Interviewer: What surface does this binder cover?

Designer: A stretch of beta strands and adjoining loops on a bacterial single-stranded DNA-binding protein, where exposed hydrophobic side chains lie among charged and polar ones. The 72-residue minibinder rests its first and third helices across it. Nothing here has been assayed: all structures and effects on binding are computed predictions.

Interviewer: The target sequence is: MSVNKVILVGNVGKDPEVRHLDSGVAVANFPLATSETYLAKNGDRVTTTEWHNIVLWRGLADVAEKYVTKGRQLYIEGRIRTRSYDDKDGNKRYITEIYGDVMQMLGSRNDNQSSDNQSSQYNENQNSSSSKGNQKEPDFEESEGDDDLPF

The starting binder is: SEYELTPAEERRLMEAFSERNMRVHALDPELMRAGGLSDAEIDAIMDAATEAMWEGFFADYYRILEERRRRQ

Backbone model:
């Protein structure tokens, strides 16, 4: 048995591209940036940025469509997959994708309209009556533990 | 539902998505800029490539569904 696990905290580089299949299943794709700063041998501070291609399916893609925008900070757990292609000069190049299994949004700014940063685990029955239901946080405490990792 | 994929079909579609998306990422905006294209022109090319990728993705999805119908 082996382990394929990636854990990222970073910032969204572009609004997600999202599409829905006729079944209702969503697929989302967006870049996520992570950065690291270290002290070089000559004393200079160097910051490096890695860009990650995030792919989400189903409920996580629905959450991304509703709540993820450029600049947002996210916590992502997922699995990595690397593919190669030959460029026009014949050199082999590699592209790596992160298939997300868990996503949490960090650092919300809007109190009254805040979209919670947790995966959307709506177990509501119905009832939704439109009474000023702009305030939806009460039903969620911390639900990111619901998405068990597939081990 | 006739639109739902089995797990194996979903994996096949995910593979097709990755292959098409890889071709979008193979485009080189810096090379286009060196060739004289403006940022707006480069953005338009990248947007068109992304849309073509999604069009192909849905074509793959419907092809998978059609193949399944023929086997039934």
């Amino acid at each position: 048995m082996s382990v394929n696990k990636v854990i990222l905290v970073g910032n969204v580089g572009k609004d997600p591209e999202v599409r829905h299949l006729d079944s209702g299943v969503a697929v989302a794709n967006f870049p996520l940036a992570t950065s690291e700063t270290y002290l070089a041998k000559n004393g200079d501070r160097v910051t490096t940025t890695e860009w990650h291609n995030i792919v989400l399916w189903r409920g996580l893609a629905d959450v991304a469509e509703k709540y993820v925008t450029k600049g947002r900070q996210l916590y992502i757990e997922g699995r990595i997959r690397t593919r190669s292609y030959d460029d026009k000069d014949g050199n082999k190049r590699y592209i790596t994708e992160i298939y997300g299994d868990v996503m949490q949004m960090l650092g919300s700014r809007n109190d009254n309209q805040s979209s919670d940063n947790q995966s959307s685990q709506y177990n509501e029955n119905q009832n939704s009556s439109s009474s000023k239901g702009n305030q939806k946080e009460p039903d969620f405490e911390e639900s990111e533990g619901d998405d068990d990792l597939p081990f | 539902s006739e639109y739902e994929l089995t797990p194996a079909e979903e994996r096949r579609l995910m593979e097709a998505f990755s292959e098409r998306n890889m071709r979008v990422h193979a485009l080189d905006p810096e090379l286009m800029r060196a060739g004289g294209l403006s940022d707006a022109e480069i953005d338009a090319i990248m947007d068109a490539a992304t849309e073509a990728m999604w069009e192909g993705f849905f074509a793959d999805y419907y092809r998978i569904l059609e193949e399944r119908r023929r086997r039934q």

Each candidate is made from the best design so far, the reference, and compared with it. First comes phenylalanine in place of Met14 and leucine in place of Glu15. How does it fare?

Designer: In the binder's first helix, Met14 lies against the target's Trp57 and Tyr99, while Glu15 forms salt bridges with target Arg81 and Arg83. The candidate is predicted to fare far worse, with no reliable bound arrangement. Lost charge pairing or a bulky ring could be responsible.

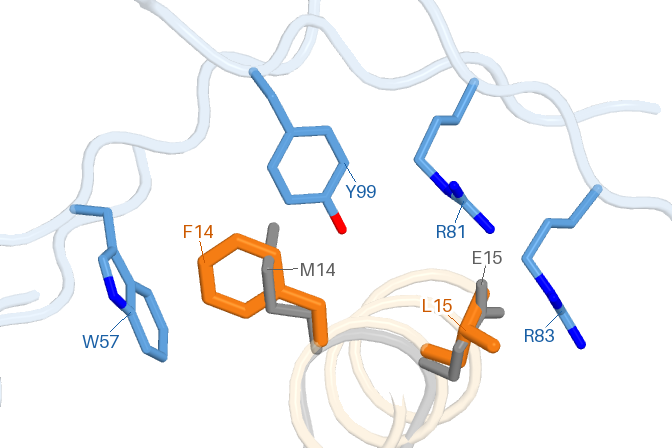
Phenylalanine in place of Met14 and leucine in place of Glu15, with old side chains gray, new ones orange, and target Trp57, Arg81, Arg83 and Tyr99 blue. These views use one predicted model apiece and draw its polar contacts as dashes; some don't hold up in repeat predictions, and the text doesn't count them.

Interviewer: Better, worse or tie: serine in place of Ala26 and glycine in place of Phe57?

Designer: Binder Ala26 touches target Tyr85, and binder Phe57, in the third helix, covers target Leu21 and Val27. Worse, by a large predicted margin, and the binder's placement is uncertain. Glycine removes a hydrophobic side chain and tends to loosen helices, though the serine may contribute too.

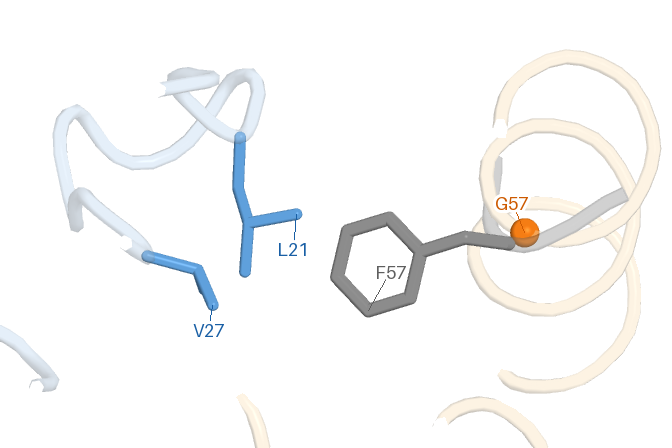
Glycine in place of Phe57, overlaid on the reference pose beside target Leu21 and Val27.

Interviewer: What would you anticipate from tyrosine in place of both Met22 and His25?

Designer: Both are in the first helix. Met22 contacts target Arg83, Ser84, Tyr85 and Ile95, and His25 meets target Asn53 and Ile95. A steep decline in predicted binding. No dependable pose emerges, perhaps because two large rings cannot fit this close to the strands.

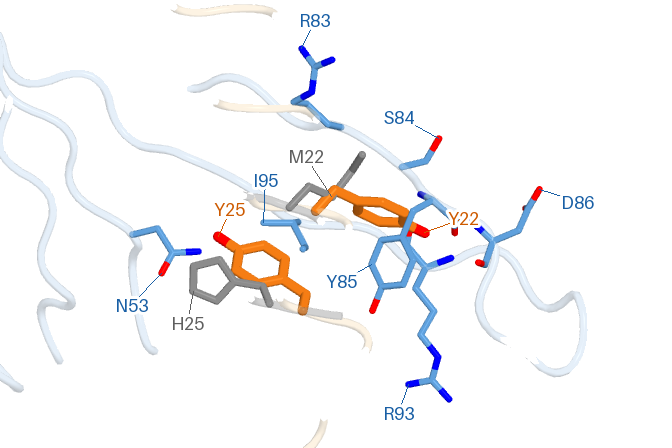
Tyrosines in place of Met22 and His25, overlaid on the reference pose near target Asn53, Arg83, Tyr85 and Ile95.

Interviewer: How does aspartate in place of Tyr62 compare with the reference?

Designer: Tyr62, in the third helix, leans on the target's loop residue Asp22 and hydrogen-bonds to it. The candidate fares far worse in the prediction, without a settled position. It probably trades that hydrogen bond for repulsion between negative charges.

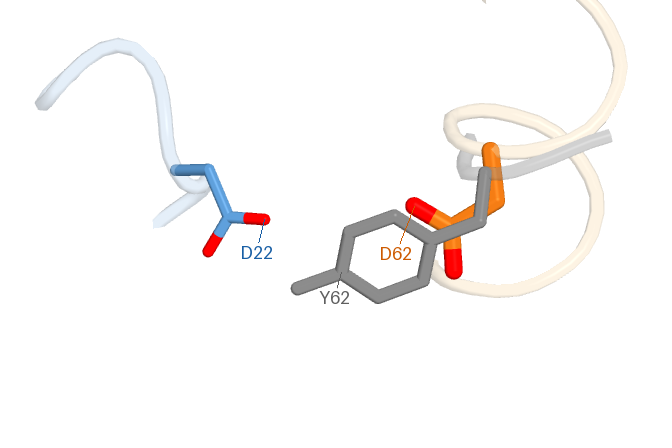
Aspartate in place of Tyr62, beside target Asp22.

Interviewer: How would you label tyrosine in place of Thr50?

Designer: Thr50, also in the third helix, rests against target Glu17. Worse, as modelled. The complex is too uncertain to show what the larger side chain does, so the cause is unclear.

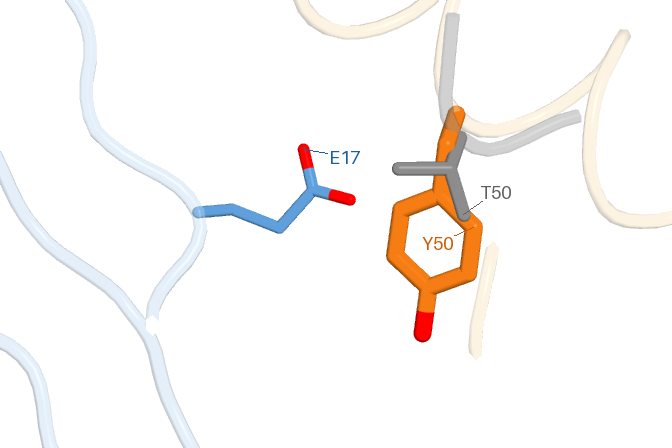
Tyrosine in place of Thr50, beside target Glu17.

Interviewer: What do you expect from phenylalanine in place of Tyr3, glutamine in place of Glu10 and isoleucine in place of Met14?

Designer: Tyr3, in the binder's opening loop, touches target Asp22 and Ser23. Glu10, in the first helix, pairs with target Arg58, and Met14 meets target Trp57 and Tyr99. A large computed decline, with no trustworthy pose. Neutralizing the salt bridge is a plausible cause, but these substitutions cannot be separated here.

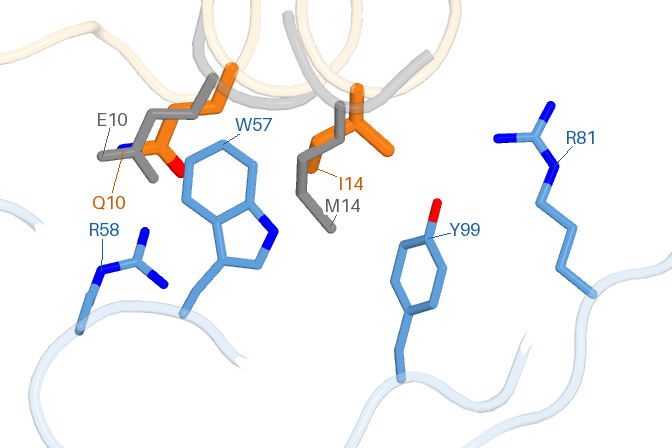
Isoleucine in place of Met14 and glutamine in place of Glu10, overlaid on the reference pose near target Trp57, Arg58 and Tyr99.

Interviewer: How does a candidate fare with isoleucine in place of Leu13, phenylalanine in place of Leu31 and glutamine in place of Phe58?

Designer: Leu13 contacts target Leu21 and Trp57, while Leu31, in the second helix, only grazes target Lys88. Phe58 lies along target Arg19, His20 and Leu21. It is predicted to fare far worse and cannot be placed reliably. Losing the broad aromatic face at 58 may matter, although no substitution is isolated.

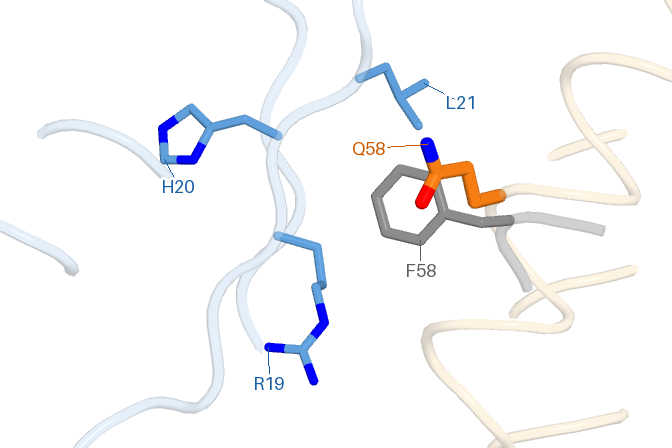
Glutamine in place of Phe58, near target Arg19, His20 and Leu21.

Interviewer: Better, worse or tie for isoleucine in place of Glu10 alone?

Designer: That glutamate is the partner of target Arg58. Much worse, the prediction says, with no clear docking. Isoleucine cannot pair with arginine, which suggests that the salt bridge is an important anchor.

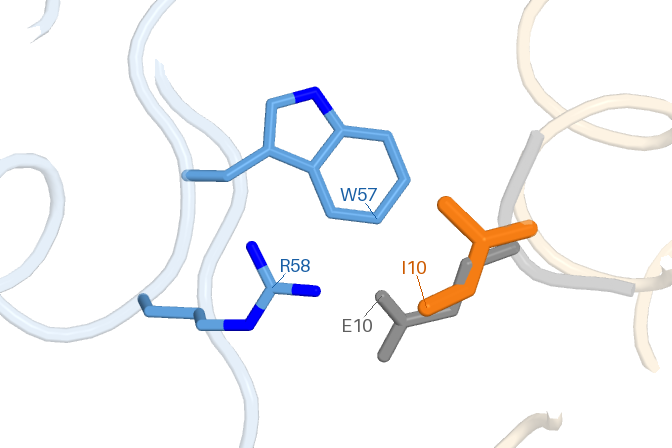
Isoleucine in place of Glu10, overlaid on the reference pose near target Trp57 and Arg58.

Interviewer: What would follow from threonine in place of Ser18, with tryptophan in place of both Glu19 and Glu51?

Designer: Ser18 touches target Arg83 and hydrogen-bonds to target Glu97 and Tyr99. Glu19 brushes that same arginine, and Glu51 pairs with target Arg19. A sharp drop in expected binding, leaving the pose unresolved. Added bulk and lost negative charge beside arginines could both hurt.

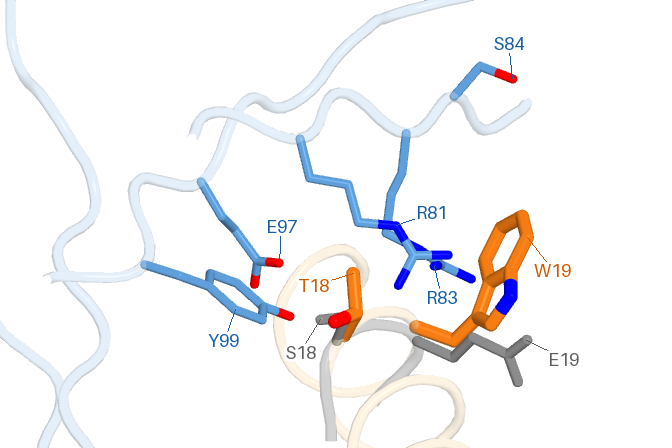
Threonine in place of Ser18 and tryptophan in place of Glu19, overlaid on the reference pose near target Arg83, Glu97 and Tyr99.

Interviewer: Briefly, how does aspartate in place of Glu15 fare?

Designer: Glu15 bridges to target Arg81 and Arg83. The candidate is predicted to fare better and becomes the reference. Asp15 pairs with Arg81 alone. The shorter side chain may hold its charge in position with less flexibility, though the contacts do not establish that.

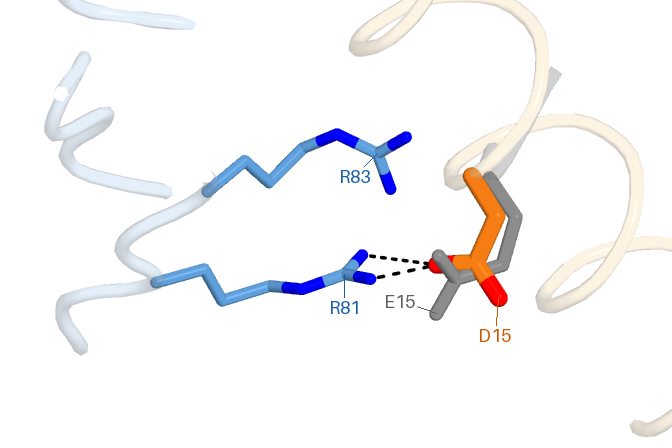
Aspartate in place of Glu15, near target Arg81 and Arg83.

Interviewer: What is your verdict on phenylalanine in place of Thr50?

Designer: In this reference, Thr50 only skims target Glu17. Far worse, as computed. The ring does settle against Glu17, binder Asn21 gains a hydrogen bond to target Glu97, and binder Phe57 reaches target Trp57. Those added contacts do not explain the loss.

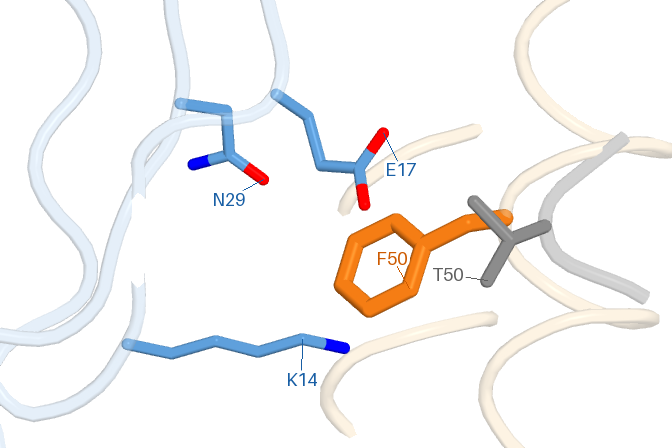
Phenylalanine in place of Thr50, near target Lys14, Glu17 and Asn29.

Interviewer: What would you anticipate from alanine in place of Asp47, leucine in place of Phe57 and tyrosine in place of Phe58?

Designer: All are in the third helix. Asp47 has no lasting target contact, Phe57 covers target Leu21 and Val27, and Phe58 lines target Arg19, His20 and Leu21. A large predicted improvement, and all three carry forward. Leu57 keeps the same hydrophobic partners. Tyr58 stays against Arg19 and Leu21 and hydrogen-bonds to the backbone of His20. Binder Phe17 also shifts from target Asn29 to Val27 and Trp57. The new backbone bond is an attractive explanation, but credit belongs to the set.

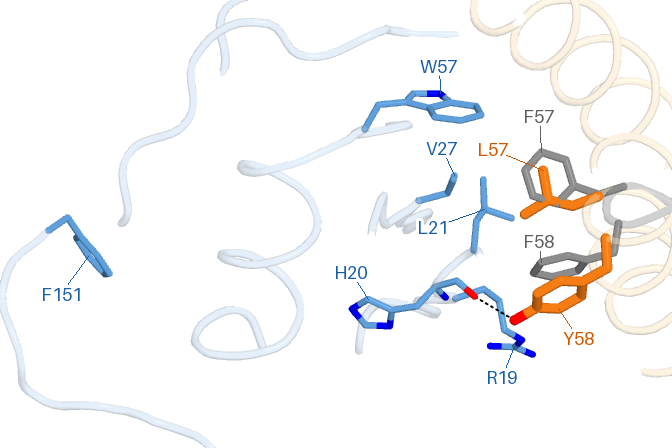
Tyrosine in place of Phe58 and leucine in place of Phe57, near target Arg19, His20, Leu21 and Val27.

Interviewer: How does isoleucine in place of Met14 fare together with phenylalanine in place of Thr50?

Designer: Met14 now rests on target Trp57, and Thr50 hardly reaches target Glu17. The pair fares better in the prediction and gives the new reference. Ile14 contacts both Trp57 and Tyr99 on the target, while Phe50 only grazes target Glu17 and Asn29. Binder Met22 gains contact with target Arg81, Thr82 and Glu97, although hydrogen bonds to target Arg83 and Tyr85 disappear. Better packing along the first helix may explain the gain. Both substitutions appear in earlier losing candidates, so context seems to matter.

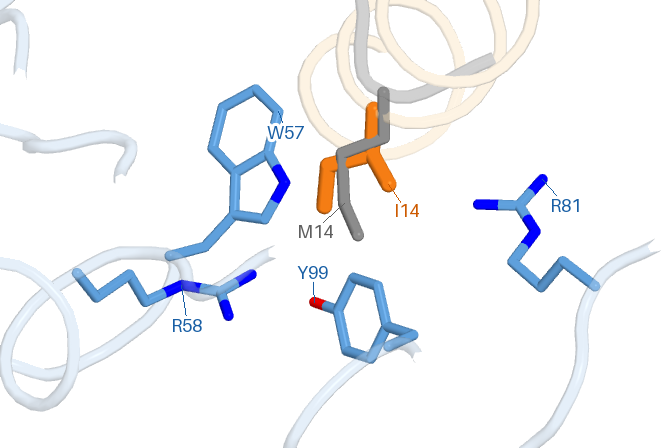
Isoleucine in place of Met14, near target Trp57, Arg58, Arg81 and Tyr99.

Interviewer: Better, worse or tie: threonine in place of both Asn21 and His25, plus tryptophan in place of Ala26?

Designer: Asn21 hydrogen-bonds to target Asn29 and Asn53, His25 also bonds to Asn53, and Ala26 tucks against target Tyr85 and Ile95. Worse, by a wide computed margin. Thr21 now bonds to target Glu97, Thr25 touches Ile95, and Trp26 lies against target Asp87 and Arg93. These contacts probably fail to replace the polar network and alanine's close fit.

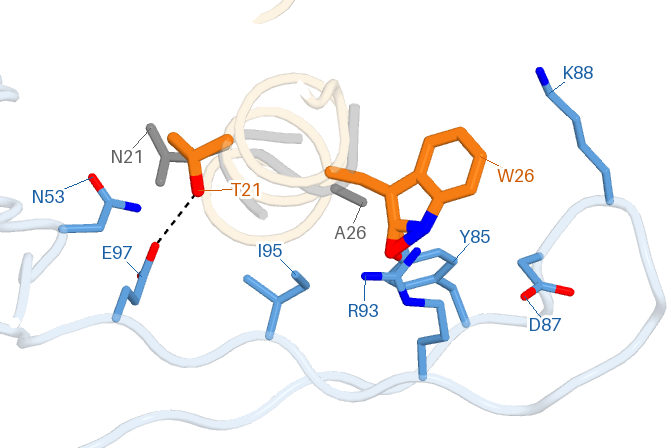
Tryptophan in place of Ala26 and threonine in place of Asn21, near target Asn53, Tyr85, Asp87, Arg93 and Glu97.

Interviewer: What do you expect from valine in place of Leu13?

Designer: Leu13 sits against target Trp57. Essentially no change in predicted binding, so the reference keeps leucine. Valine only brushes target Leu21 and Trp57, and binder Leu57 loses target Val27. A new hydrogen bond from the binder's Ala26 backbone to target Arg93 may compensate.

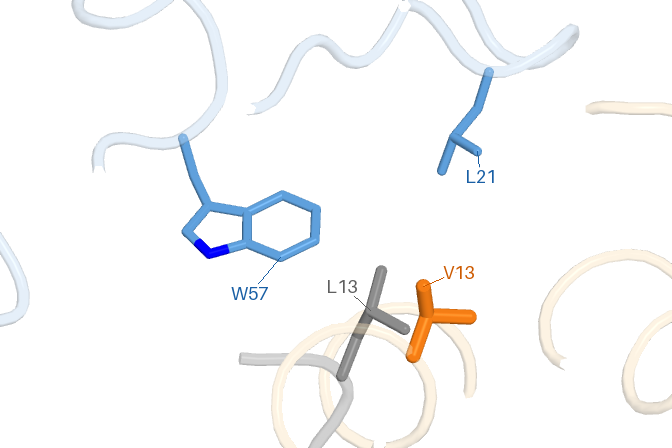
Valine in place of Leu13, near target Leu21 and Trp57.

Interviewer: How does arginine in place of Tyr61 fare?

Designer: Tyr61, in the third helix, covers target Leu21 and Asp22 and hydrogen-bonds to the backbone of target Ser23. The candidate is predicted to fare worse. Arginine keeps the Leu21 contact and forms a salt bridge with Asp22, but the backbone bond goes, and binder Tyr3 and Tyr62 lose their contact and hydrogen bond with Asp22, respectively. The charge pair seems to displace more than it supplies.

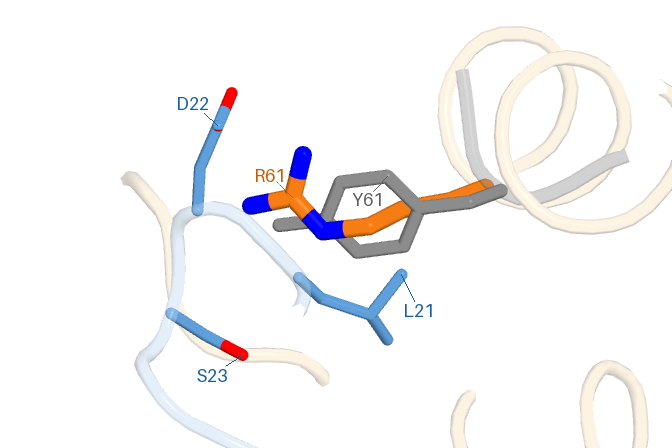
Arginine in place of Tyr61, near target Leu21, Asp22 and Ser23.

Interviewer: Which label suits methionine in place of Glu10 with tyrosine in place of Met22?

Designer: Glu10 pairs with target Arg58, and Met22 nestles among target Arg81, Thr82, Arg83, Ile95 and Glu97. Far worse, as modelled, with no convincing bound arrangement. The missing charge may suffice, and a rigid ring could also crowd methionine's site.

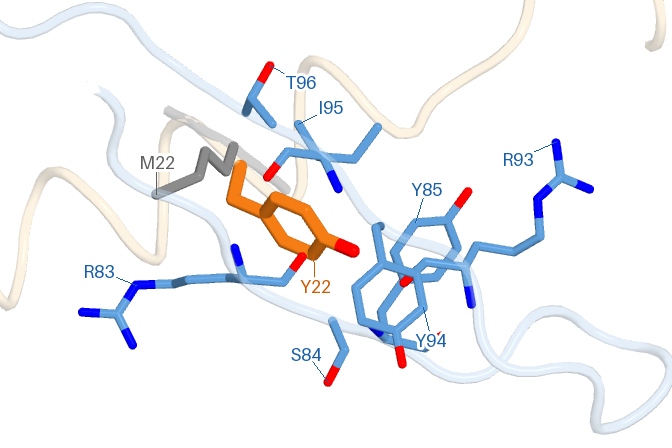
Tyrosine in place of Met22, overlaid on the reference pose near target Arg83, Tyr85 and Ile95.

Interviewer: What would you anticipate from asparagine in place of Glu10?

Designer: The contact at stake is again the salt bridge with target Arg58. A large predicted decline, and the binder's position is uncertain. Asparagine is polar but shorter and neutral, so polarity alone appears insufficient.

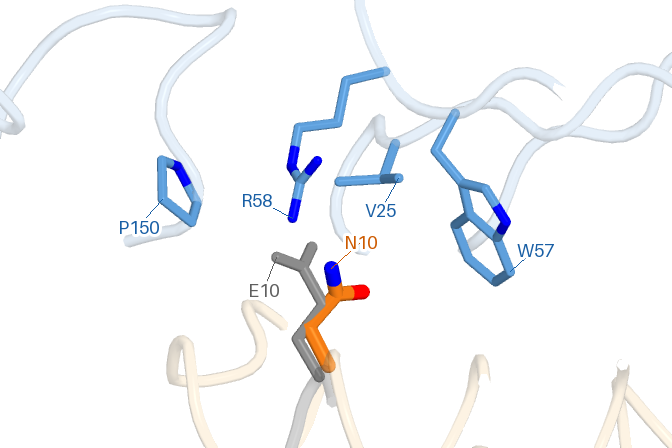
Asparagine in place of Glu10, overlaid on the reference pose near target Trp57 and Arg58.

Interviewer: How does proline in place of Asp15 compare?

Designer: Asp15 pairs with target Arg81 from within the first helix. The candidate is expected to fare far worse, and no reliable complex emerges. Proline removes the charge and lacks the backbone hydrogen that a helix uses for bonding, so it may distort this whole face.

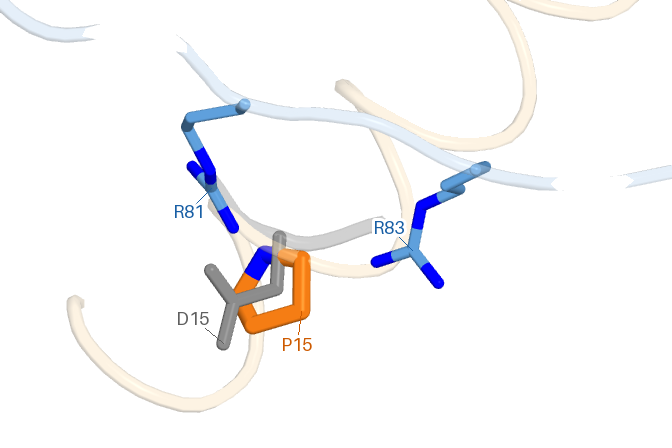
Proline in place of Asp15, overlaid on the reference pose near target Arg81 and Arg83.

Interviewer: Which design is best overall?

Designer: The one carrying Ile14, Asp15, Ala47, Phe50, Leu57 and Tyr58. Its predicted binding is far better than the starting binder's, and its interface is modelled with confidence. Its sequence is: SEYELTPAEERRLIDAFSERNMRVHALDPELMRAGGLSDAEIDAIMAAAFEAMWEGLYADYYRILEERRRRQ

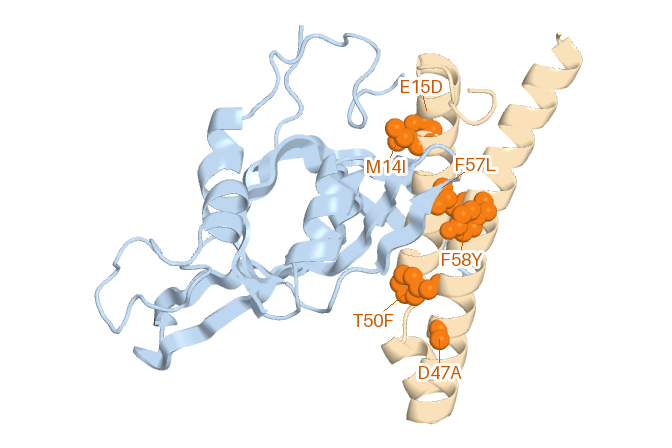
The whole final complex, with the target pale blue, the binder pale orange and side chains that differ from the start as orange spheres.

Interviewer: What does this target want from a binder?

Designer: On the first helix, the predictions favor acidic side chains facing the target's arginines: Glu10 for Arg58, Asp15 for Arg81 and, with less direct evidence, Glu19 for Arg83. Hydrophobic binder residues at 13, 14 and 17 cover target Trp57, with valine tolerated at 13. Binder Ser18, Asn21 and His25 supply hydrogen bonds across target Glu97, Asn29 and Asn53, while flexible Met22 and small Ala26 fit beside target Ile95.

On the third helix, the favored design lays Trp54 and Leu57 over target Val27. Its tyrosines at 58, 61 and 62 follow the target from Arg19 to Ser23, combining ring packing with hydrogen bonds.

The predictions discourage neutralizing binder position 10, putting an acid beside target Asp22, and trading Tyr61 for arginine. Candidates with proline or glycine within the contact helices, or large rings at 22 and 26, also do poorly, though most carry other substitutions too. A ring at 50 is unfavorable on its own and is retained only alongside Ile14, so it is best judged as part of that combination.